Student: What surface does this nanobody cover on its target, the TnpV protein?

The target sequence is: MSESREKALLATYGEWGTRYRRYLIDHDKEKYYTLLSAGEFFNYITEINMKAEHLYDKTVRDLEAKKQITTELKKSDPNLWQNKMNAIEKQAEEFVLRMMILSEK

The starting binder is: QVKLEESGGGLVQAGGSLRLSCAASGRWSDLDLVGWFRQTPGKERELVAAILNEFDLTHYADSVKGRFTISRDNAKSTVYLQMNSLKPEDTAVYYCAALDDTNVLTYWGPGTQVTVSS

This is the structural model for those sequences.
């Protein structure tokens, strides 16, 4: 996939929506073509993207609180803070990707 | 092949507690994400709580946070939802659902009714 096409998909559908579009193409073609033929694909995918963005933000905030990743830590040990943030952001991303699939079945 | 079956639902007074169980038969080790969803007639199904084994991650809807606890017992091939301080708004059919470790196959139980009387 060219960089230009990837950029266009991200601008149209968002990061999560672009990933869910790929999932449908690869694993649920009937739903993909049904939504396209009904003219509903854009609205459906952008709604999924909006829900995924919300879930991601909430999950990161919940993990920050649970693991006590605070502004004080960022000031006192910024490298440790960044490492902890990278880990919870990866966990939140993996959770949201799986939840998009499960929630929409 | 995995089959999920919920149990522990029923009628309870507001302020009471219930523990739901989701027993899995078949390839338990293939399941990575397990969640509890609930649905009332005429409304969209909503996520209540989820547990993701890979990172030992638990997640809760805001409406149940602090009242409900999800847990996983791999030896018993079971996921639990401990529901405390129940409110009439918690009345719904509760479904256990799971995603396999390839992120392709989903499994859904038939559901269990929870009714919370005021």
């Amino acid at each position: 996939m060219s960089e230009s096409r990837e950029k266009a998909l991200l601008a149209t559908y968002g990061e999560w929506g672009t990933r869910y579009r790929r999932y449908l193409i690869d694993h649920d073609k009937e739903k993909y073509y049904t939504l396209l033929s009904a003219g509903e694909f854009f609205n459906y995918i952008t709604e999924i993207n909006m829900k995924a963005e919300h879930l991601y933000d909430k999950t990161v905030r919940d993990l920050e609180a649970k693991k006590q990743i605070t502004t004080e830590l960022k000031k006192s040990d910024p490298n440790l803070w960044q490492n902890k943030m990278n880990a919870i952001e990866k966990q939140a991303e993996e959770f949201v990707l799986r939840m998009m699939i499960l929630s929409e079945k | 092949q995995v089959k999920l079956e919920e149990s522990g639902g029923g009628l309870v007074q507001a302020g009471g507690s219930l523990r739901l169980s989701c027993a899995a038969s078949g390839r338990w080790s293939d399941l990575d994400l397990v969640g509890w969803f609930r649905q009332t007639p005429g409304k969209e199904r909503e996520l209540v709580a989820a547990i993701l084994n890979e990172f030992d991650l638990t997640h809760y809807a805001d409406s149940v946070k602090g009242r409900f606890t999800i847990s996983r017992d791999n030896a018993k091939s079971t996921v639990y939802l401990q529901m405390n301080s129940l409110k009439p708004e918690d009345t719904a059919v509760y479904y256990c659902a799971a995603l396999d470790d390839t992120n392709v196959l989903t499994y859904w139980g038939p559901g269990t009714q929870v009714t919370v009387s005021s």

Tutor: A mostly helical patch, where hydrophobic F95, M99 and L102 lie beside charged E94 and R98. Numbering runs sequentially along each chain, without an antibody scheme. All structures and binding changes here are computed, not measured.

Student: Do the binder substitutions L33E, T58Y, A97M and T106E improve or worsen binding?

Tutor: They greatly worsen predicted binding. Originally, L33 in CDR1 rests against target F95, R98, M99 and L102, while binder A97 and T106 also meet L102. The variant cannot be placed reliably. Burying charge is a plausible problem, but no single substitution can be blamed.

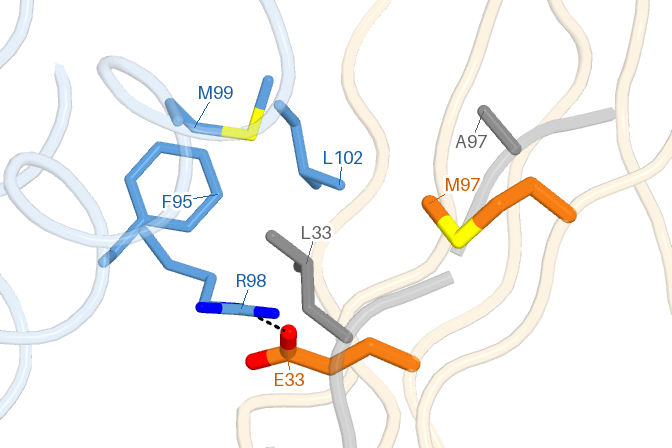
L33E and A97M near target F95, R98, M99 and L102, with old side chains gray, new ones orange and target residues blue. These views use one predicted model apiece and draw its polar contacts as dashes; only those that persist from model to model count as bonds in the text.

Student: Does the design with A97Y and A98I lose affinity?

Tutor: Yes, a large loss is predicted. In CDR3, Y97 reaches target K105 as well as L102, while I98 finds no steady partner. The binder shifts, separating its D32 from target R98 and its L33 from F95. The added bulk may not fit.

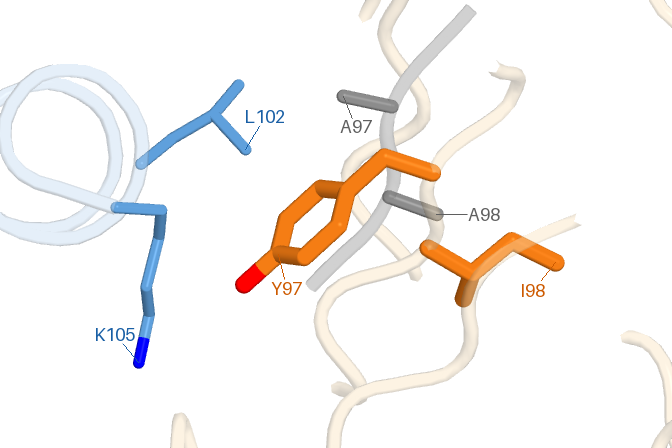
A97Y and A98I near target L102 and K105.

Student: What happens when the binder carries F55Y, L57I, D101A and V104L?

Tutor: Predicted binding improves, making this the baseline for further substitutions. In CDR2, Y55 keeps its packing and adds a hydrogen bond to target E94, as a hydroxyl allows, and I57 adds target L63. In CDR3, A101 settles against target R98, where aspartate has no steady contact, and L104 still meets target H27. Any of these could contribute.

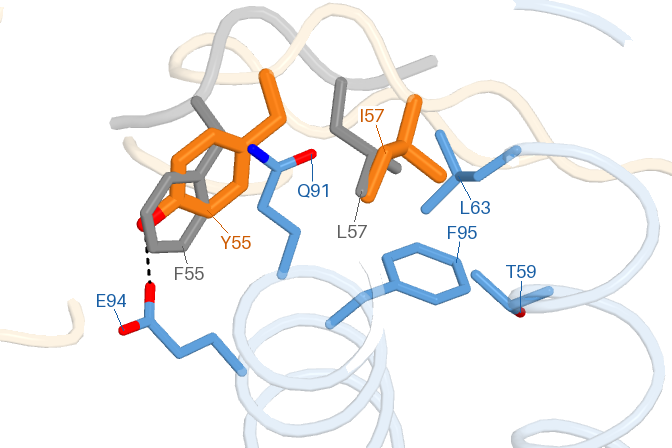
L57I and F55Y near target L63, Q91, E94 and F95.

Student: Should I prioritize L33V with T106I?

Tutor: No, modelled binding falls sharply. The shorter V33 keeps only target L102, losing F95, R98 and M99, although I106 in CDR3 adds target I101. Thinner packing over the hydrophobic patch is the likely cost.

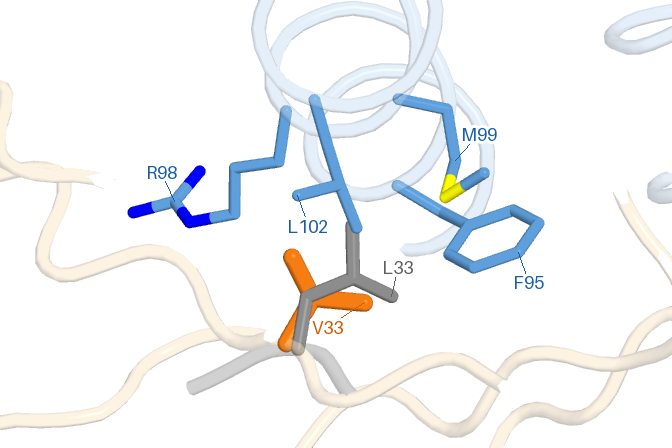
L33V near target F95, R98, M99 and L102.

Student: Suppose I introduce D32Q, Y55N, I57V and H59F. What happens?

Tutor: Predicted binding stays about level, so the baseline stands. Q32 touches target R98 without the salt bridge, N55 loses target E94, and V57 keeps only Q91. F59 retains histidine's partners. New framework contacts with target M99 and L102 may offset the losses.

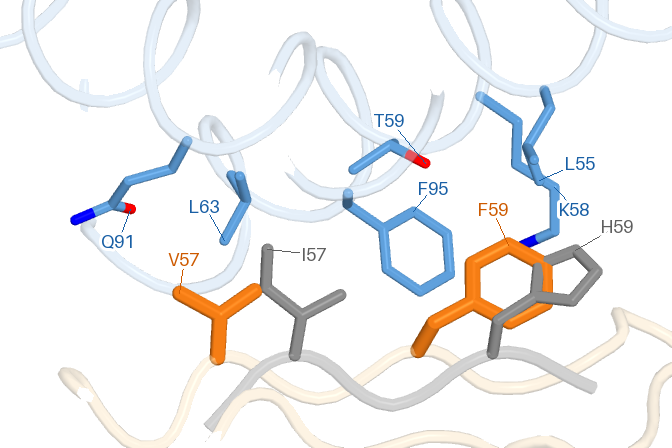
H59F and I57V near target L55, K58, L63, Q91 and F95.

Student: Do D32S, L33V, L52S and D56G help or hurt?

Tutor: Neither; the prediction looks neutral. S32 gives up the salt bridge, and G56 the backbone hydrogen bond to target K66. However, V33 and S52 both keep target F95, and binder N103 gains hydrogen bonds to target Y23 and R98, perhaps compensating.

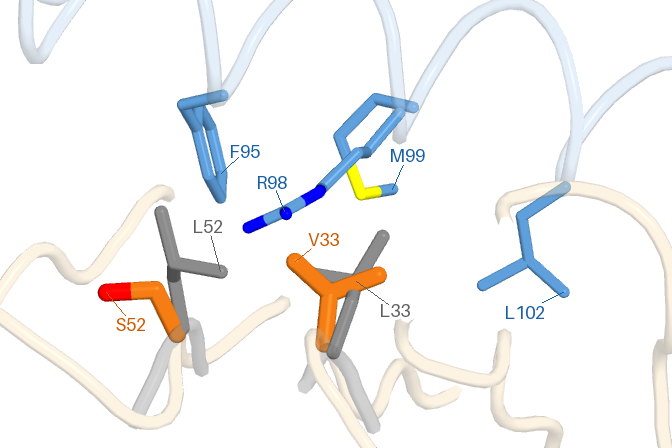
L33V and L52S near target F95, R98, M99 and L102.

Student: Is affinity lost with Y55A, I57W, A98I and L99Y?

Tutor: Yes, predicted affinity drops steeply. Alanine cannot make tyrosine's hydrogen bond to target E94, and the other three add bulk. With no dependable bound structure, though, crowding is only a guess.

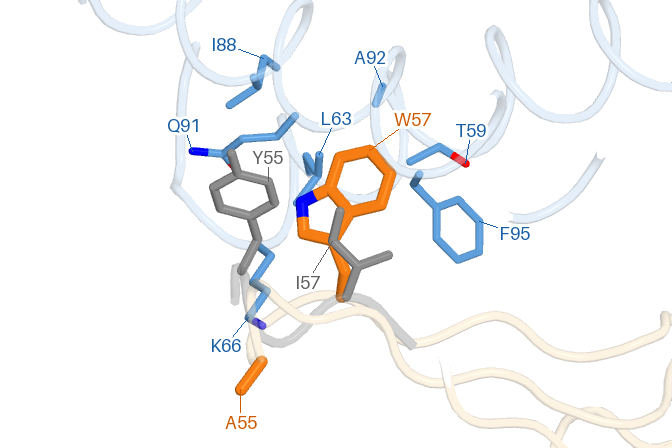
I57W and Y55A, overlaid on the baseline pose, near target L63, K66, Q91 and F95.

Student: How does binding respond to G35K, A50I, L52P and Y55M?

Tutor: It is expected to deteriorate badly, again without a reliable pose. Binder G35 and A50 are small residues near target L102 and F95, respectively, so larger ones may clash. Proline could also distort CDR2.

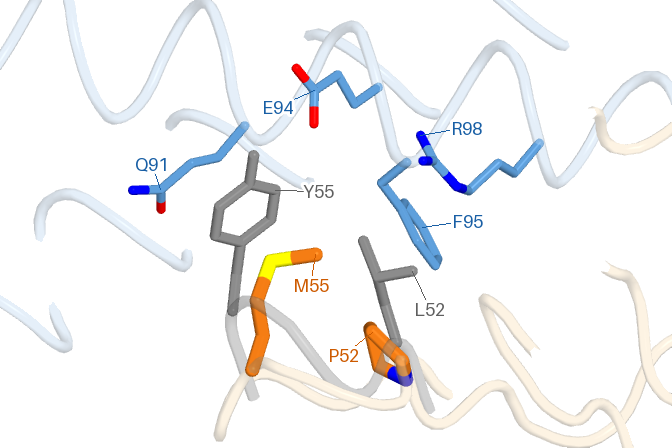
Y55M and L52P, overlaid on the baseline pose, near target Q91, E94, F95 and R98.

Student: Is Y55S with L104Y worth prioritizing?

Tutor: No, predicted binding falls. Y104 extends from target H27 to Y23 and I101, but S55 lets go of target Q91 and E94, and binder D32 loses its salt bridge. Those losses apparently outweigh the broader CDR3 contact.

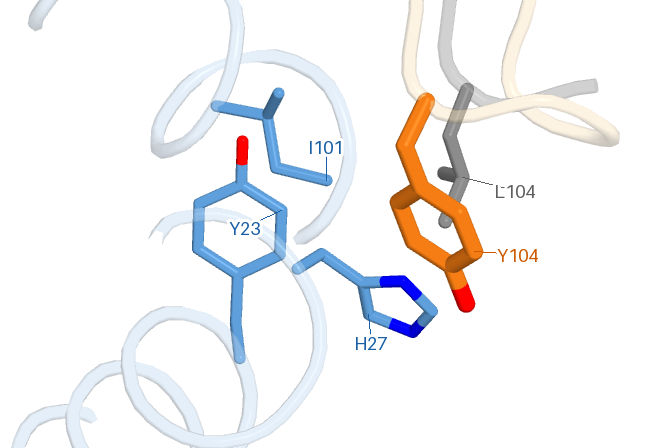
L104Y near target Y23, H27 and I101.

Student: What if I introduce L52S and T106I?

Tutor: Computed binding increases, and this becomes the baseline. S52 still touches target F95, and I106 still meets L102 and K105. Isoleucine may suit that nonpolar neighbour, L102, better than threonine, though it also appears in the much poorer design with L33V. Elsewhere, binder H59 gains target M99 while L47 loses it, so the contacts offer no clear explanation.

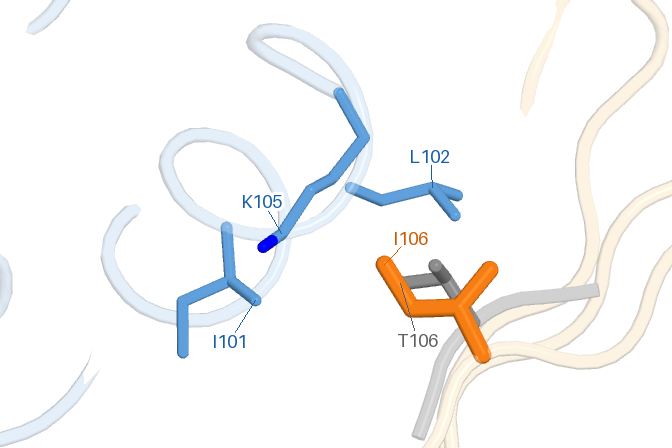
T106I near target I101, L102 and K105.

Student: Is binding better or worse with D32E and A101Q?

Tutor: Worse, by prediction. E32 preserves the salt bridge to target R98, and Q101 adds a hydrogen bond to it, while binder L104 loses a contact with target Y23. The longer side chains may fit less comfortably, but the contacts hardly explain the decline.

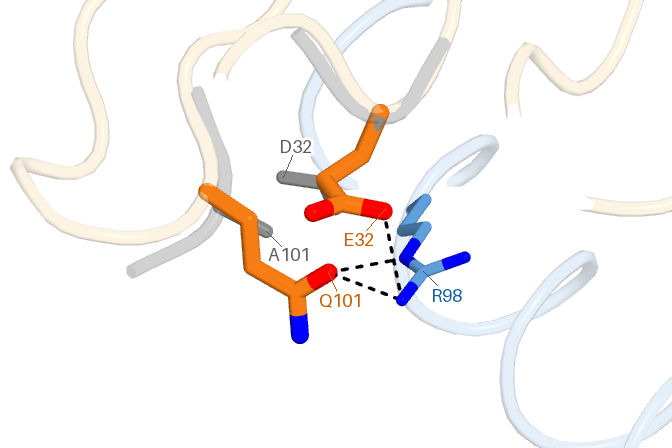
D32E and A101Q near target R98.

Student: Does the design with D32S and L33V lose affinity?

Tutor: No, predicted affinity is roughly preserved, and the baseline stays. The salt bridge from position 32 goes, but binder N103 again bonds to target Y23 and R98. V33 gives up target M99 and L102 while holding F95 and R98, which may be enough.

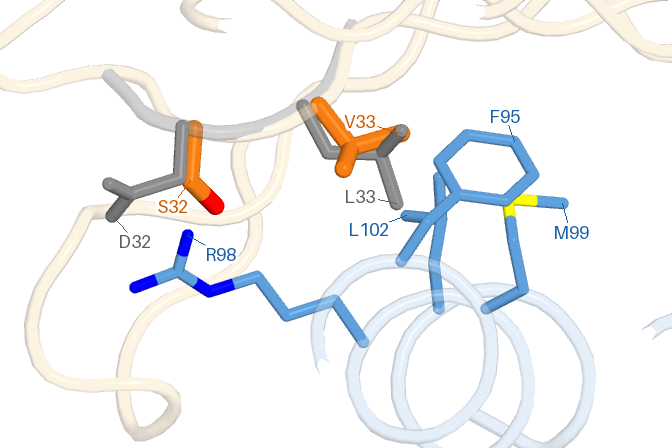
L33V and D32S near target F95, R98, M99 and L102.

Student: What happens with D56T and L99Y?

Tutor: Modelled binding deteriorates. T56 keeps the backbone hydrogen bond to target K66 but loses the baseline's packing and salt bridge there. Y99 meets target R98 and I101 just as leucine does, while binder Y55 parts from E94. The weakened CDR2 contacts may be responsible.

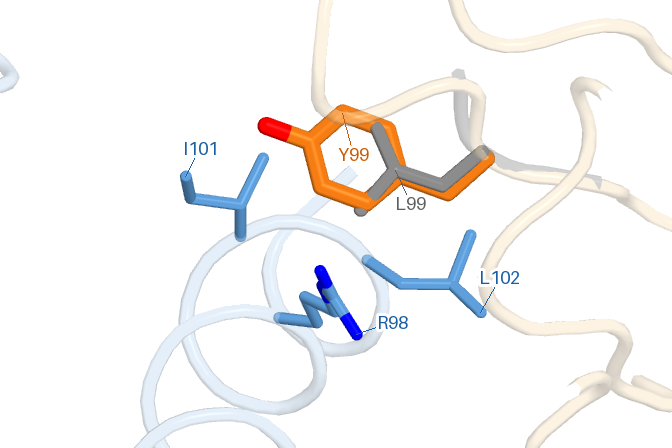
L99Y near target R98, I101 and L102.

Student: Should Y55F with A101V be a priority?

Tutor: No, binding is predicted to fall. F55 adds contact with target F95 and R98 but has no hydroxyl for E94, while V101 stays against R98. This suggests that the hydrogen bond is useful, although valine's extra bulk could also matter.

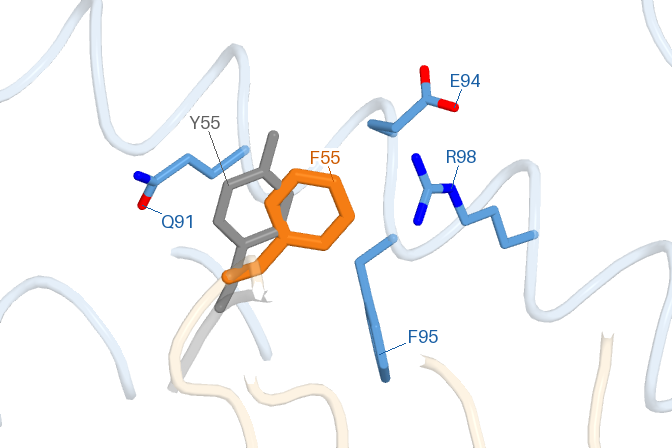
Y55F near target Q91, E94, F95 and R98.

Student: Say I introduce D32R and I57V. What follows?

Tutor: Predicted binding decreases. R32 puts a positive charge beside target R98 in place of a salt bridge, and V57 loses target T59 and Q91. Repulsion seems the likelier cause, since I57V also occurs in a neutral design.

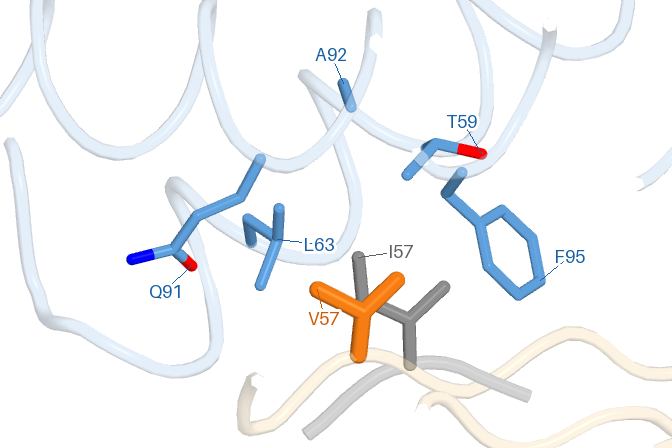
I57V near target T59, L63, Q91 and F95.

Student: Do L33V, D56G, A101E and T102V improve or worsen binding?

Tutor: They worsen it greatly in the prediction. E101 gains a salt bridge to target R98, but V33 loses F95 and M99, and G56 only grazes target K66. Binder position 102 has no steady contact either way. Both poor L33V designs lose that residue's contact with F95 and both neutral ones keep it, which suggests it matters.

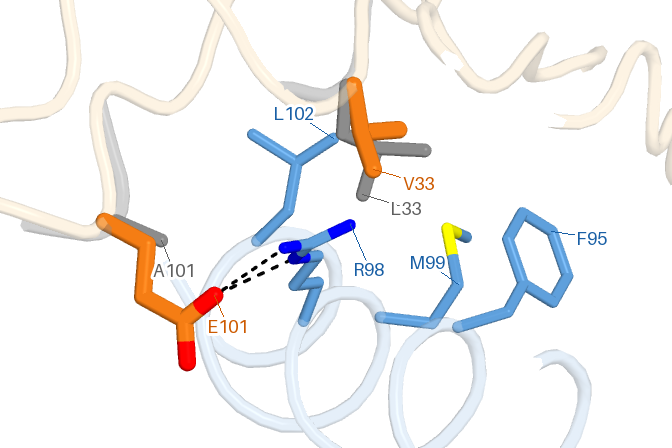
L33V and A101E near target F95, R98, M99 and L102.

Student: Does affinity drop with E54R, D56G, A101S and L104G?

Tutor: Yes, a loss is predicted. R54 forfeits glutamate's salt bridge to target R98. G56, S101 and G104 merely brush target K66, R98 and Y23, respectively, so the cost is probably spread across CDR2 and CDR3.

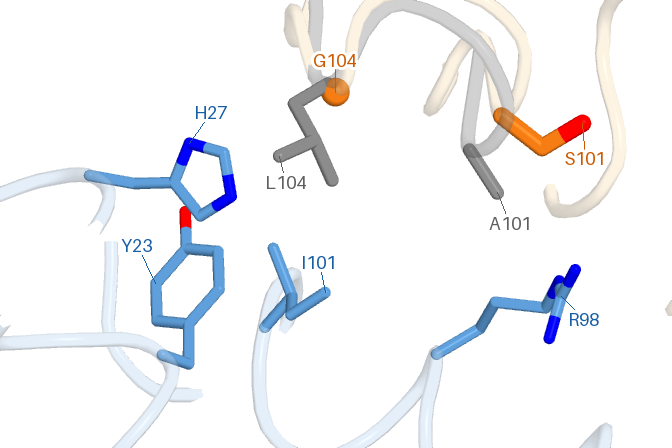
L104G and A101S near target Y23, H27, R98 and I101.

Student: Which design comes out best overall?

Tutor: The one carrying L52S, F55Y, L57I, D101A, V104L and T106I, which has a confidently modelled interface and better predicted binding than the start.

Its sequence is: QVKLEESGGGLVQAGGSLRLSCAASGRWSDLDLVGWFRQTPGKERELVAAISNEYDITHYADSVKGRFTISRDNAKSTVYLQMNSLKPEDTAVYYCAALDATNLLIYWGPGTQVTVSS

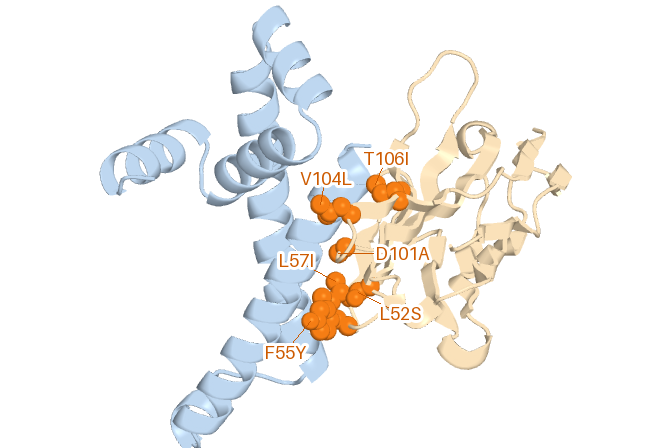
The final complex, with the target pale blue, the binder pale orange and side chains that differ from the start as orange spheres.

Student: So what does this target want from a binder?

Tutor: The predictions favor a hydrophobic centre with complementary polar edges, though every design changes several residues, so individual roles are inferred. Leucine at binder position 33 covers target F95, M99 and L102, supported by aliphatic side chains at 57, 99, 104 and 106. Around that centre, binder D32 and E54 pair with target R98, D56 with K66, and Y55 with E94. Small residues serve well at binder 52 and 101.

Some polar contacts appear dispensable when others replace them, and adding one guarantees nothing. The predictions argue against charge at binder 33, positive residues facing target R98, extra bulk at binder 35, 50, 97, 98 or 101, and combinations that pull position 33 away from target F95.